# Designing a minibinder for a Flavobacterium response regulator

A tryptophan, the only one in the target's sequence, sits among phenylalanines, leucines and acidic residues at the chosen site on a Flavobacterium response regulator. The binder is a helical miniprotein of 91 residues. All structures here are computed, and the changes in binding estimated from them have not been tested in the laboratory.

Target sequence: MAVILEKTKILVYDKSGVFLRYFTKGISDCDFIAFSGTEGADFSLYDYNLILFVADNEINLNEFFKLLNSRVQILFASSLKNNPEDIEELKSWFDIKFININGTKKEVILQLRFHLNQYSKKRLNAQVYI

Starting binder, the first lead: SLASKIREVFEALMDVVKGVFDKSKKAVKALVKFLLRQLKQALKDDPEASEKAEELIEAVENAEFENVEEFMEFLAEMEEELIEAVEENRQ

In the starting model, binder helix 1 runs from the target's Ile59 loop past Phe65 to Trp93. Helix 2 runs back from the target's acidic Glu89 and Asp86, across hydrophobic residues including Leu90 and Phe76, to Ile59.

1. Binder Arg37, in helix 2, forms a salt bridge with target Asp86. What does Arg37→Gln do? Predicted affinity stays about the same, and the starting design remains the current lead. The neutral glutamine only grazes target Leu80 and Asn82. Elsewhere, binder Val20 gains contact with target Trp93, while binder Ser24 loses its hydrogen bond to Glu89. The salt bridge may be worth little, as is common where water competes for the charges.

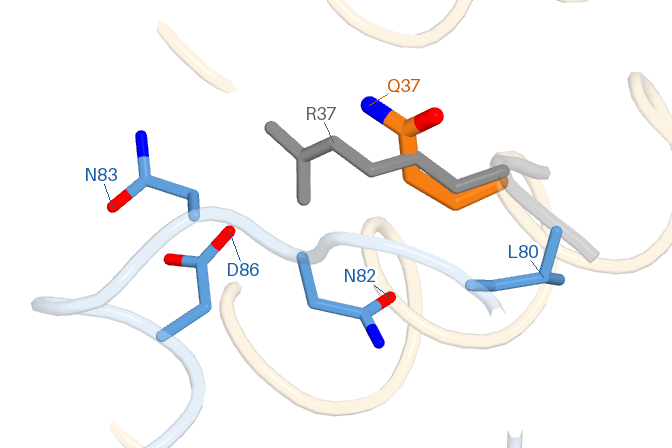
Arg37→Gln, with the old side chain in gray, the new one in orange, and target Leu80, Asn82, Asn83 and Asp86 in blue. Dashes in these pictures mark polar contacts in a single prediction; some don't hold up in repeat predictions, and the text doesn't count them.

2. Binder Gln38, in helix 2, lies against target Leu61 and Phe76. How does Gln38→Phe fare? The mutation is expected to enhance affinity, and this design becomes the current lead. The ring meets target Ala55, Glu58 and Leu61. Binder Phe34 and Arg37 also reach target Leu80, and binder Ala12 reaches Phe65, although binder Glu8 draws away from Asn62. A nonpolar ring probably suits these largely hydrophobic surroundings better than an amide that needs hydrogen-bond partners.

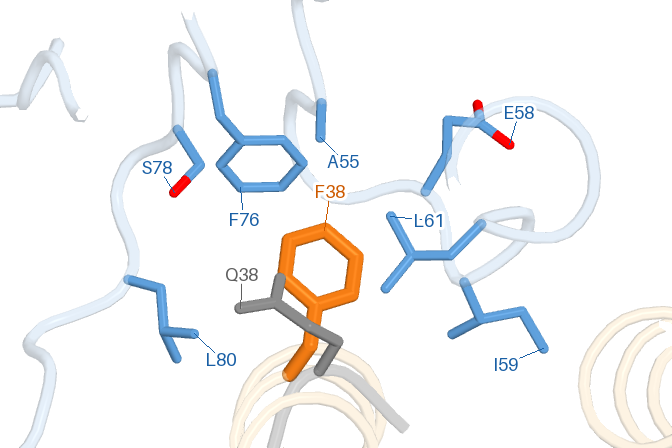
Gln38→Phe among target Ala55, Glu58, Ile59, Leu61, Phe76 and Leu80.

3. Binder Val9, in helix 1, touches target Leu61 and Phe65. What follows from Val9→Arg? Predicted affinity falls, so the current lead keeps valine. Arginine retains the contact with target Leu61 and hydrogen-bonds to the backbone of Ile59, but no longer touches Phe65. Binder Leu2 and Lys5 both lose target Ile59, which suggests that accommodating the long, charged side chain disturbs the start of helix 1.

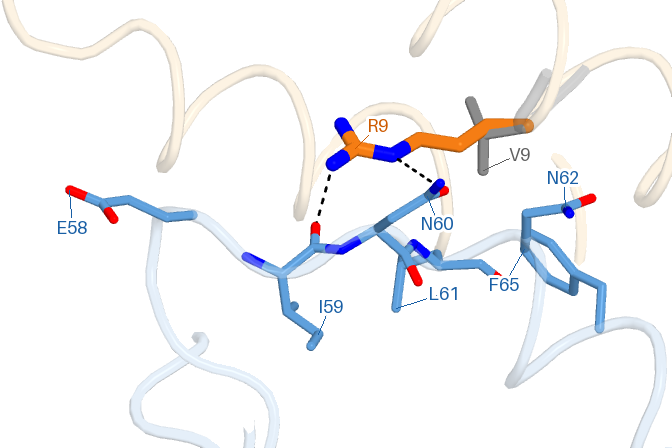
Val9→Arg near target Ile59, Asn60, Leu61, Asn62 and Phe65.

4. Binder Lys23, at the end of helix 1, rests on target Trp93. Does reversing its charge with Lys23→Glu matter? The design ranks about level with the current lead and is not kept. Glutamate also rests on target Trp93, and binder Val20 gains contact with that ring. The interaction may depend on the methylene groups common to lysine and glutamate more than on charge.

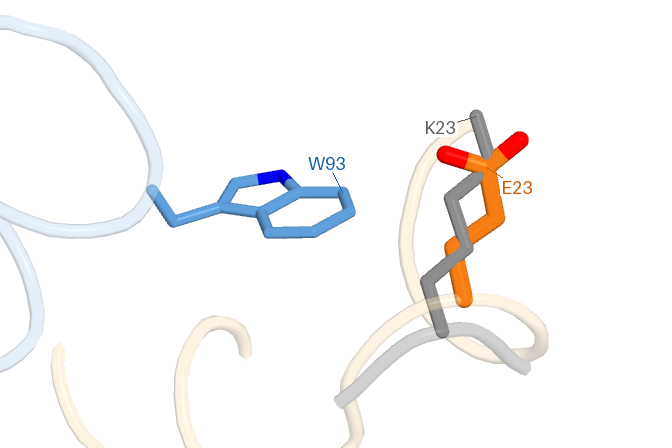
Lys23→Glu beside target Trp93.

5. Binder Glu8, in helix 1, now only brushes target Asn62. What comes of shortening it with Glu8→Asp? Predicted affinity is essentially unchanged, and glutamate stays. Aspartate sits more closely against target Asn62, but nearness between polar groups, without a hydrogen bond, seems to add little.

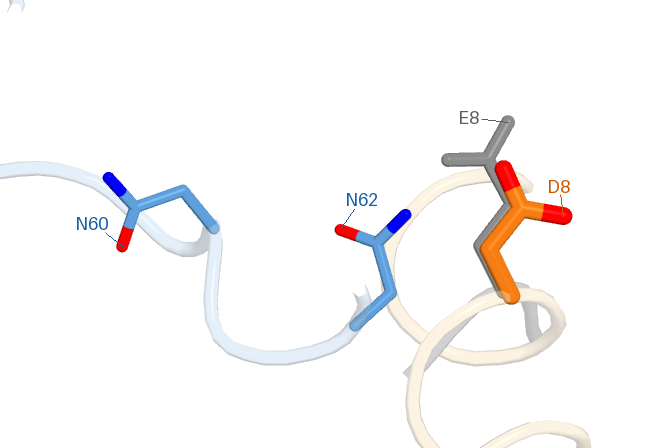
Glu8→Asp with target Asn60 and Asn62.

6. Binder Phe34, in helix 2, nestles among target Phe64, Phe76, Leu80, Leu90 and Phe98. How does Phe34→His, a change of ring, compare? It is predicted to destabilize the complex and is dropped. Histidine holds on to only Phe76 and Leu90 of the target. Being smaller and more polar, it probably fills this hydrophobic pocket less well and costs more to remove from water.

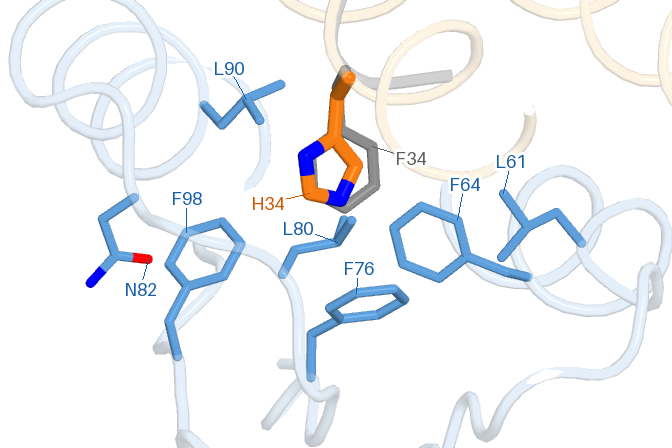
Phe34→His among target Phe64, Phe76, Leu80, Leu90 and Phe98.

7. Binder Ala30, in helix 2, faces target Asp86, Glu89 and Leu90. What is the effect of Ala30→Phe? The design scores below the current lead, so alanine stays. The ring touches target Asp86, Ile87 and Leu90, but binder Leu31, Phe34 and Arg37 lose contact with target Phe65, Leu90 and Asn83, respectively. The helices probably approach too closely here to admit a bulky group without displacing its neighbors.

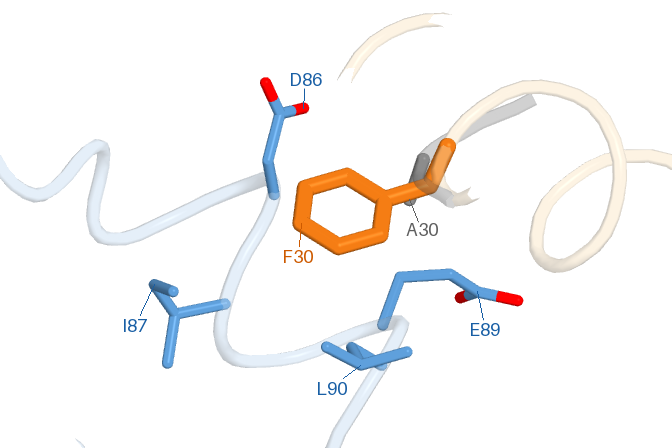
Ala30→Phe facing target Asp86, Ile87, Glu89 and Leu90.

8. Binder Val9 still lies against target Leu61 and Phe65. What happens with Val9→Ser? Predicted affinity rises sharply, and this design becomes the current lead. Serine gives up target Phe65 but stays against Leu61, and hydrogen-bonds to Asn60 and the Leu61 backbone. Binder Glu8 gains a hydrogen bond to target Asn60 and contact with Asn62, while binder Lys5 shifts from Ile59 to Asn60. Arginine also bonded to this loop, so the advantage likely comes from a polar group small enough to let the helix settle against it.

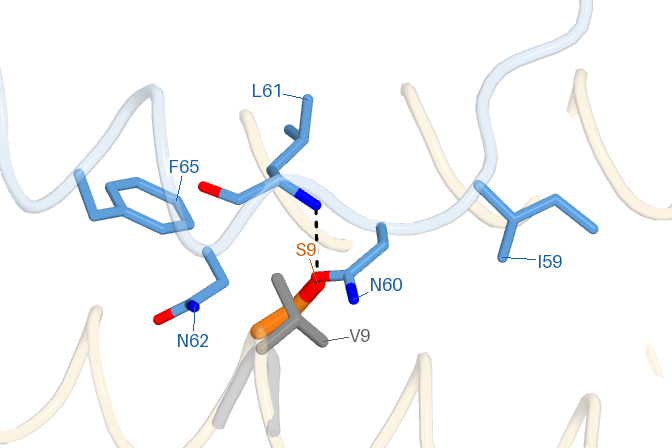
Val9→Ser near target Ile59, Asn60, Leu61, Asn62 and Phe65.

9. Binder Ala59, in helix 3, has no lasting contact with the target. Does Ala59→Gln make a difference? The design ranks alongside the current lead and is set aside. Glutamine finds no consistent partner either, presumably because the position lies outside the binding face. Binder Leu35 loses contact with target Leu61 at no evident cost.

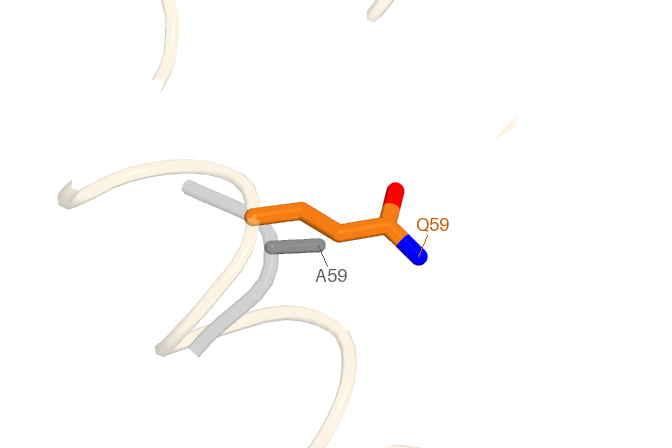
Ala59→Gln in the binder, with no target residue near enough to be drawn.

10. With serine at position 9, binder Glu8 hydrogen-bonds to target Asn60 and touches Asn62. What does Glu8→Asp do in this setting? Predicted affinity again holds steady, and glutamate is retained. The shorter aspartate keeps the contact with target Asn62 but loses the hydrogen bond. That bond is therefore unlikely to be the main source of the gain from Val9→Ser.

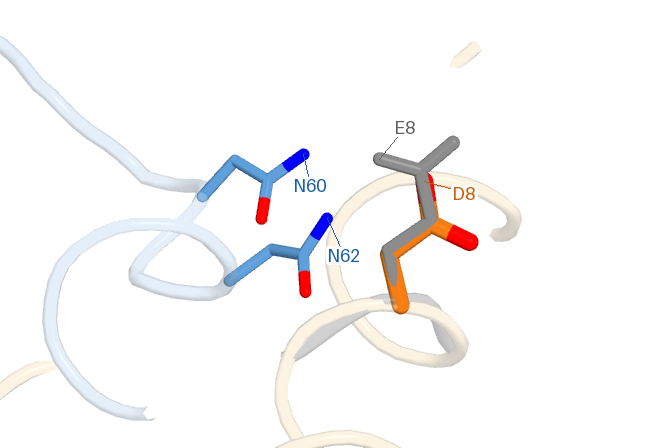
Glu8→Asp beside target Asn60 and Asn62.

11. Binder Ala30 touches target Leu90 and the acidic Asp86 and Glu89. How does Ala30→Arg turn out? It is expected to reduce affinity greatly and is rejected. Arginine forms a salt bridge with target Asp86 and contacts Glu85 and Glu89, but leaves Leu90, while binder Leu31 loses target Phe65. Since phenylalanine also ranks worse here, size is the likely problem, and a complementary charge does not make up for it.

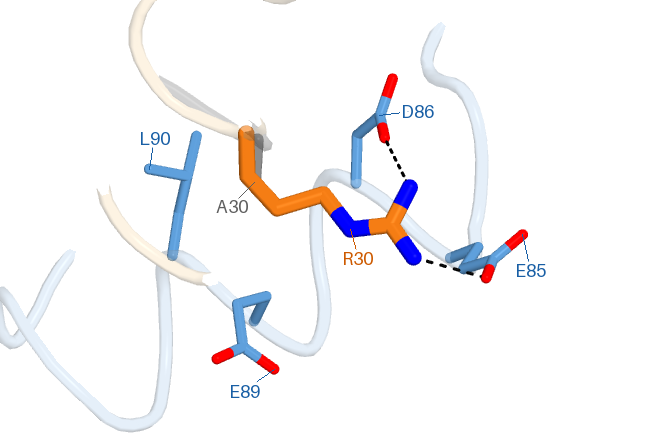
Ala30→Arg facing target Glu85, Asp86, Glu89 and Leu90.

12. Binder Gln41, late in helix 2, hydrogen-bonds to target Ser79 and leans on Leu80. Where does Gln41→His rank? It comes out about even with the current lead, which keeps glutamine. Histidine preserves the bond to target Ser79 without the Leu80 contact, so either polar side chain appears to serve. Binder Leu31 loses target Phe65 here too, suggesting that this loss alone does not explain the results at position 30.

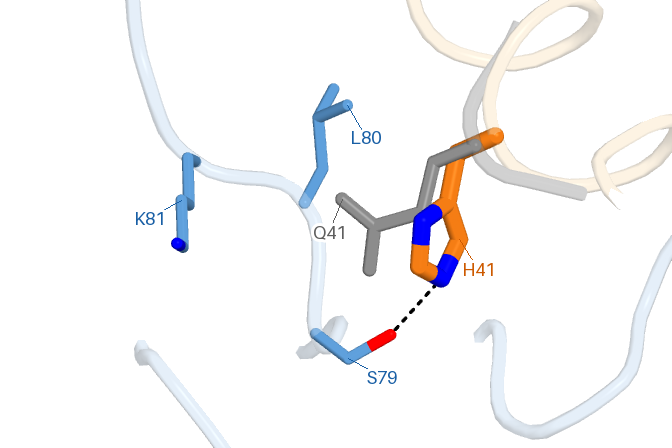
Gln41→His near target Ser79, Leu80 and Lys81.

13. Binder Val20, in helix 1, contacts target Phe94. What results from Val20→Thr? The predicted stability of the complex hardly moves, and valine stays. Threonine has nearly the same branched shape and also contacts target Phe94, which may be why its hydroxyl is tolerated.

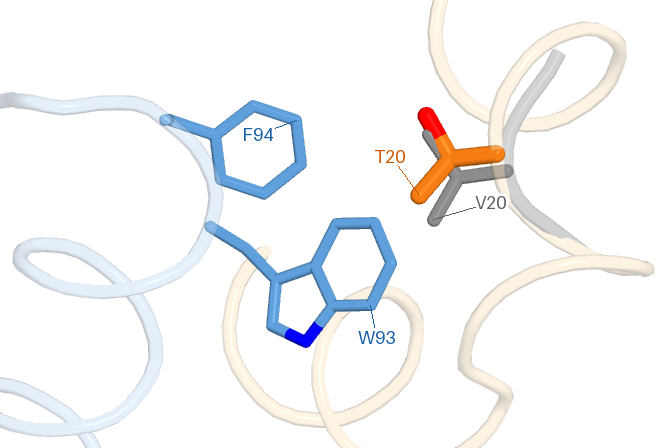
Val20→Thr with target Trp93 and Phe94.

14. Binder Lys26, early in helix 2, lies along target Glu89 and forms a salt bridge with it. Does Lys26→Arg alter predicted affinity? There is no appreciable change, and the mutation is not carried forward. Arginine reproduces both the contact and the salt bridge, so the two positive side chains seem interchangeable here.

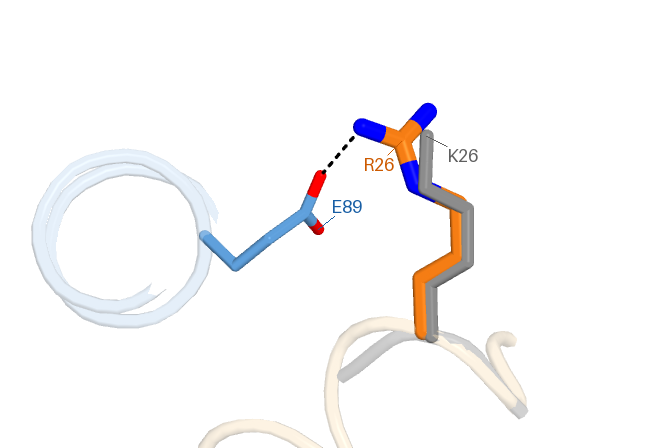
Lys26→Arg beside target Glu89.

15. Binder Ala27, in helix 2, touches target Trp93. How does the design respond to Ala27→Val? The mutation is predicted to stabilize the complex and joins the current lead. Valine contacts target Glu89 as well as Trp93, and binder Phe34 and Arg37 gain target Leu61 and Asn83, respectively. Binder Val20, Ala30 and Leu31 lose their respective contacts with target Phe94, Glu89 and Phe65. The added methyl groups plausibly fill spare room beside the tryptophan, outweighing those losses.

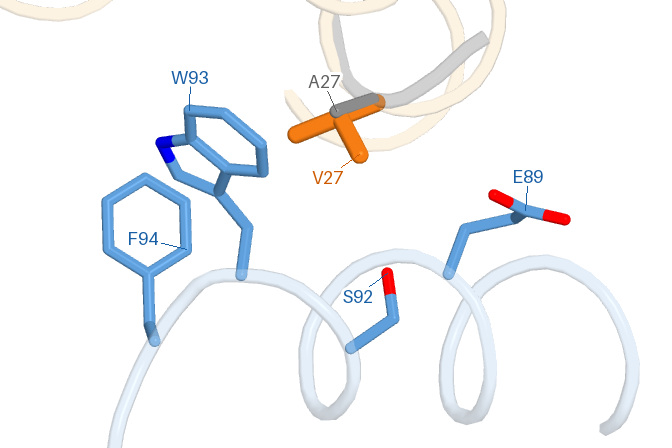
Ala27→Val near target Glu89, Ser92, Trp93 and Phe94.

16. Binder Arg37 now touches target Asn83 in addition to its salt bridge with Asp86. What does Arg37→Ser bring? The design scores about the same as the current lead, and arginine remains. Serine loses both interactions and merely skims target Leu80. As with glutamine, the result suggests that this salt bridge contributes little overall.

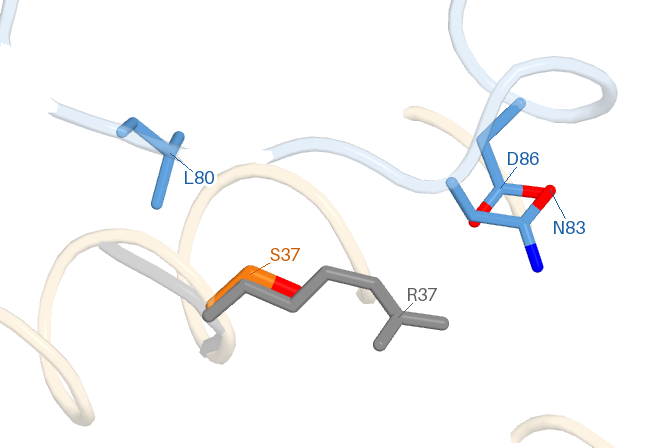
Arg37→Ser with target Leu80, Asn83 and Asp86.

17. Binder Lys33, in helix 2, also forms a salt bridge with target Asp86. How does Lys33→Arg compare? Expected affinity is much the same, so lysine stays. Arginine keeps the bridge, which probably explains the tie. Binder Ser9 and Ala30 gain contact with target Leu61 and Glu89, respectively, while binder Phe34 loses Leu61.

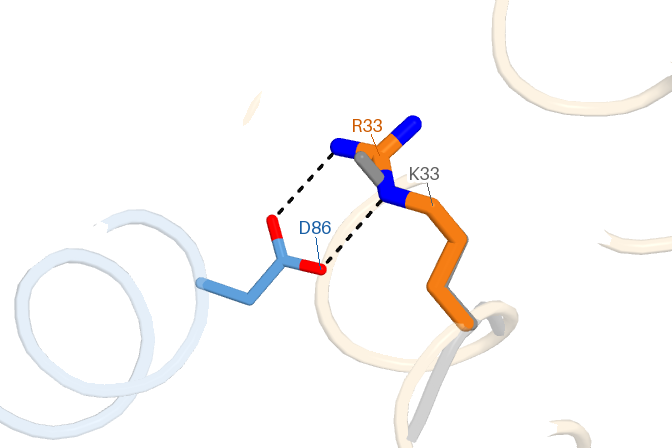
Lys33→Arg beside target Asp86.

18. Binder Lys23 still rests on target Trp93, now alongside binder Val27. What does Lys23→Glu do with this neighbor present? The design ranks neither better nor worse, and the current lead stands. Glutamate maintains the contact with target Trp93, while binder Val27 loses target Glu89. Charge again appears to matter little at this position.

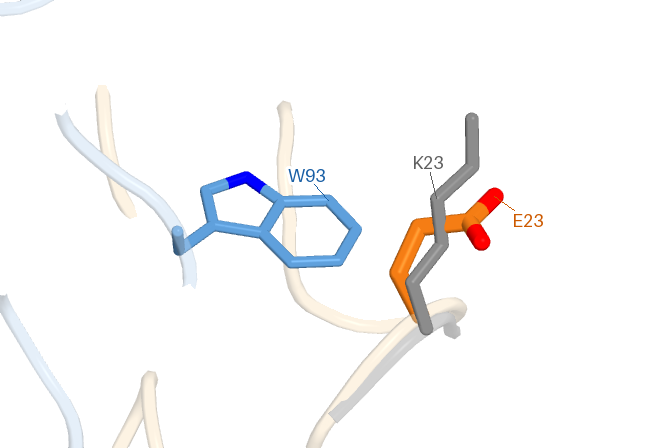
Lys23→Glu next to target Trp93.

The best design overall carries Val9→Ser/Ala27→Val/Gln38→Phe. It ranks far better than the starting binder, and its interface is predicted with confidence.

Final binder: SLASKIRESFEALMDVVKGVFDKSKKVVKALVKFLLRFLKQALKDDPEASEKAEELIEAVENAEFENVEEFMEFLAEMEEELIEAVEENRQ

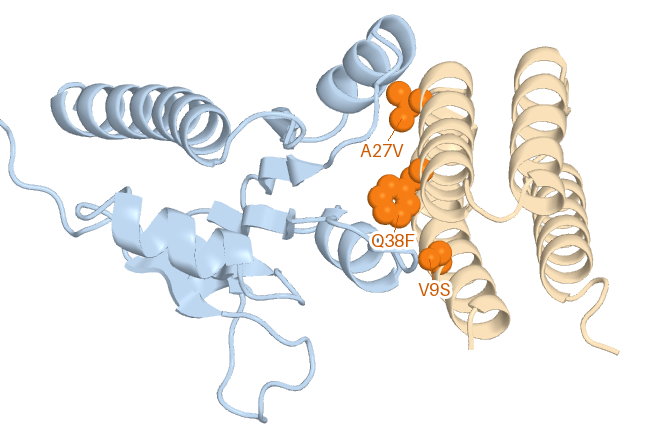
The whole final complex, with the target in pale blue, the binder in pale orange, and the side chains that differ from the start as orange spheres.

The predictions favor a binder with a hydrophobic center on helix 2. Phenylalanine at binder position 34 fills the pocket lined by target Phe64, Phe76, Leu90 and Phe98, and another at position 38 covers Ala55, Ile59 and Leu61. Valine is preferred to alanine at position 27, beside target Trp93. On helix 1, the largest predicted gain comes from a small hydrogen-bonding side chain, serine, at position 9 against target Asn60 and Leu61. Binder Ala12, Leu13, Val16 and Leu35 cover target Phe65 in the model, though no mutation tests them.

The predictions disfavor bulk at binder position 30, where alanine outranks both phenylalanine and arginine. They also disfavor a long, charged side chain at position 9 and a smaller, polar ring at 34. The mutations tried at binder positions 8, 20, 23, 26, 33, 37, 41 and 59 leave predicted affinity about where it is, so close fit in the hydrophobic patch and at the target's Asn60 loop appears to count for more than adjusting the charges around them.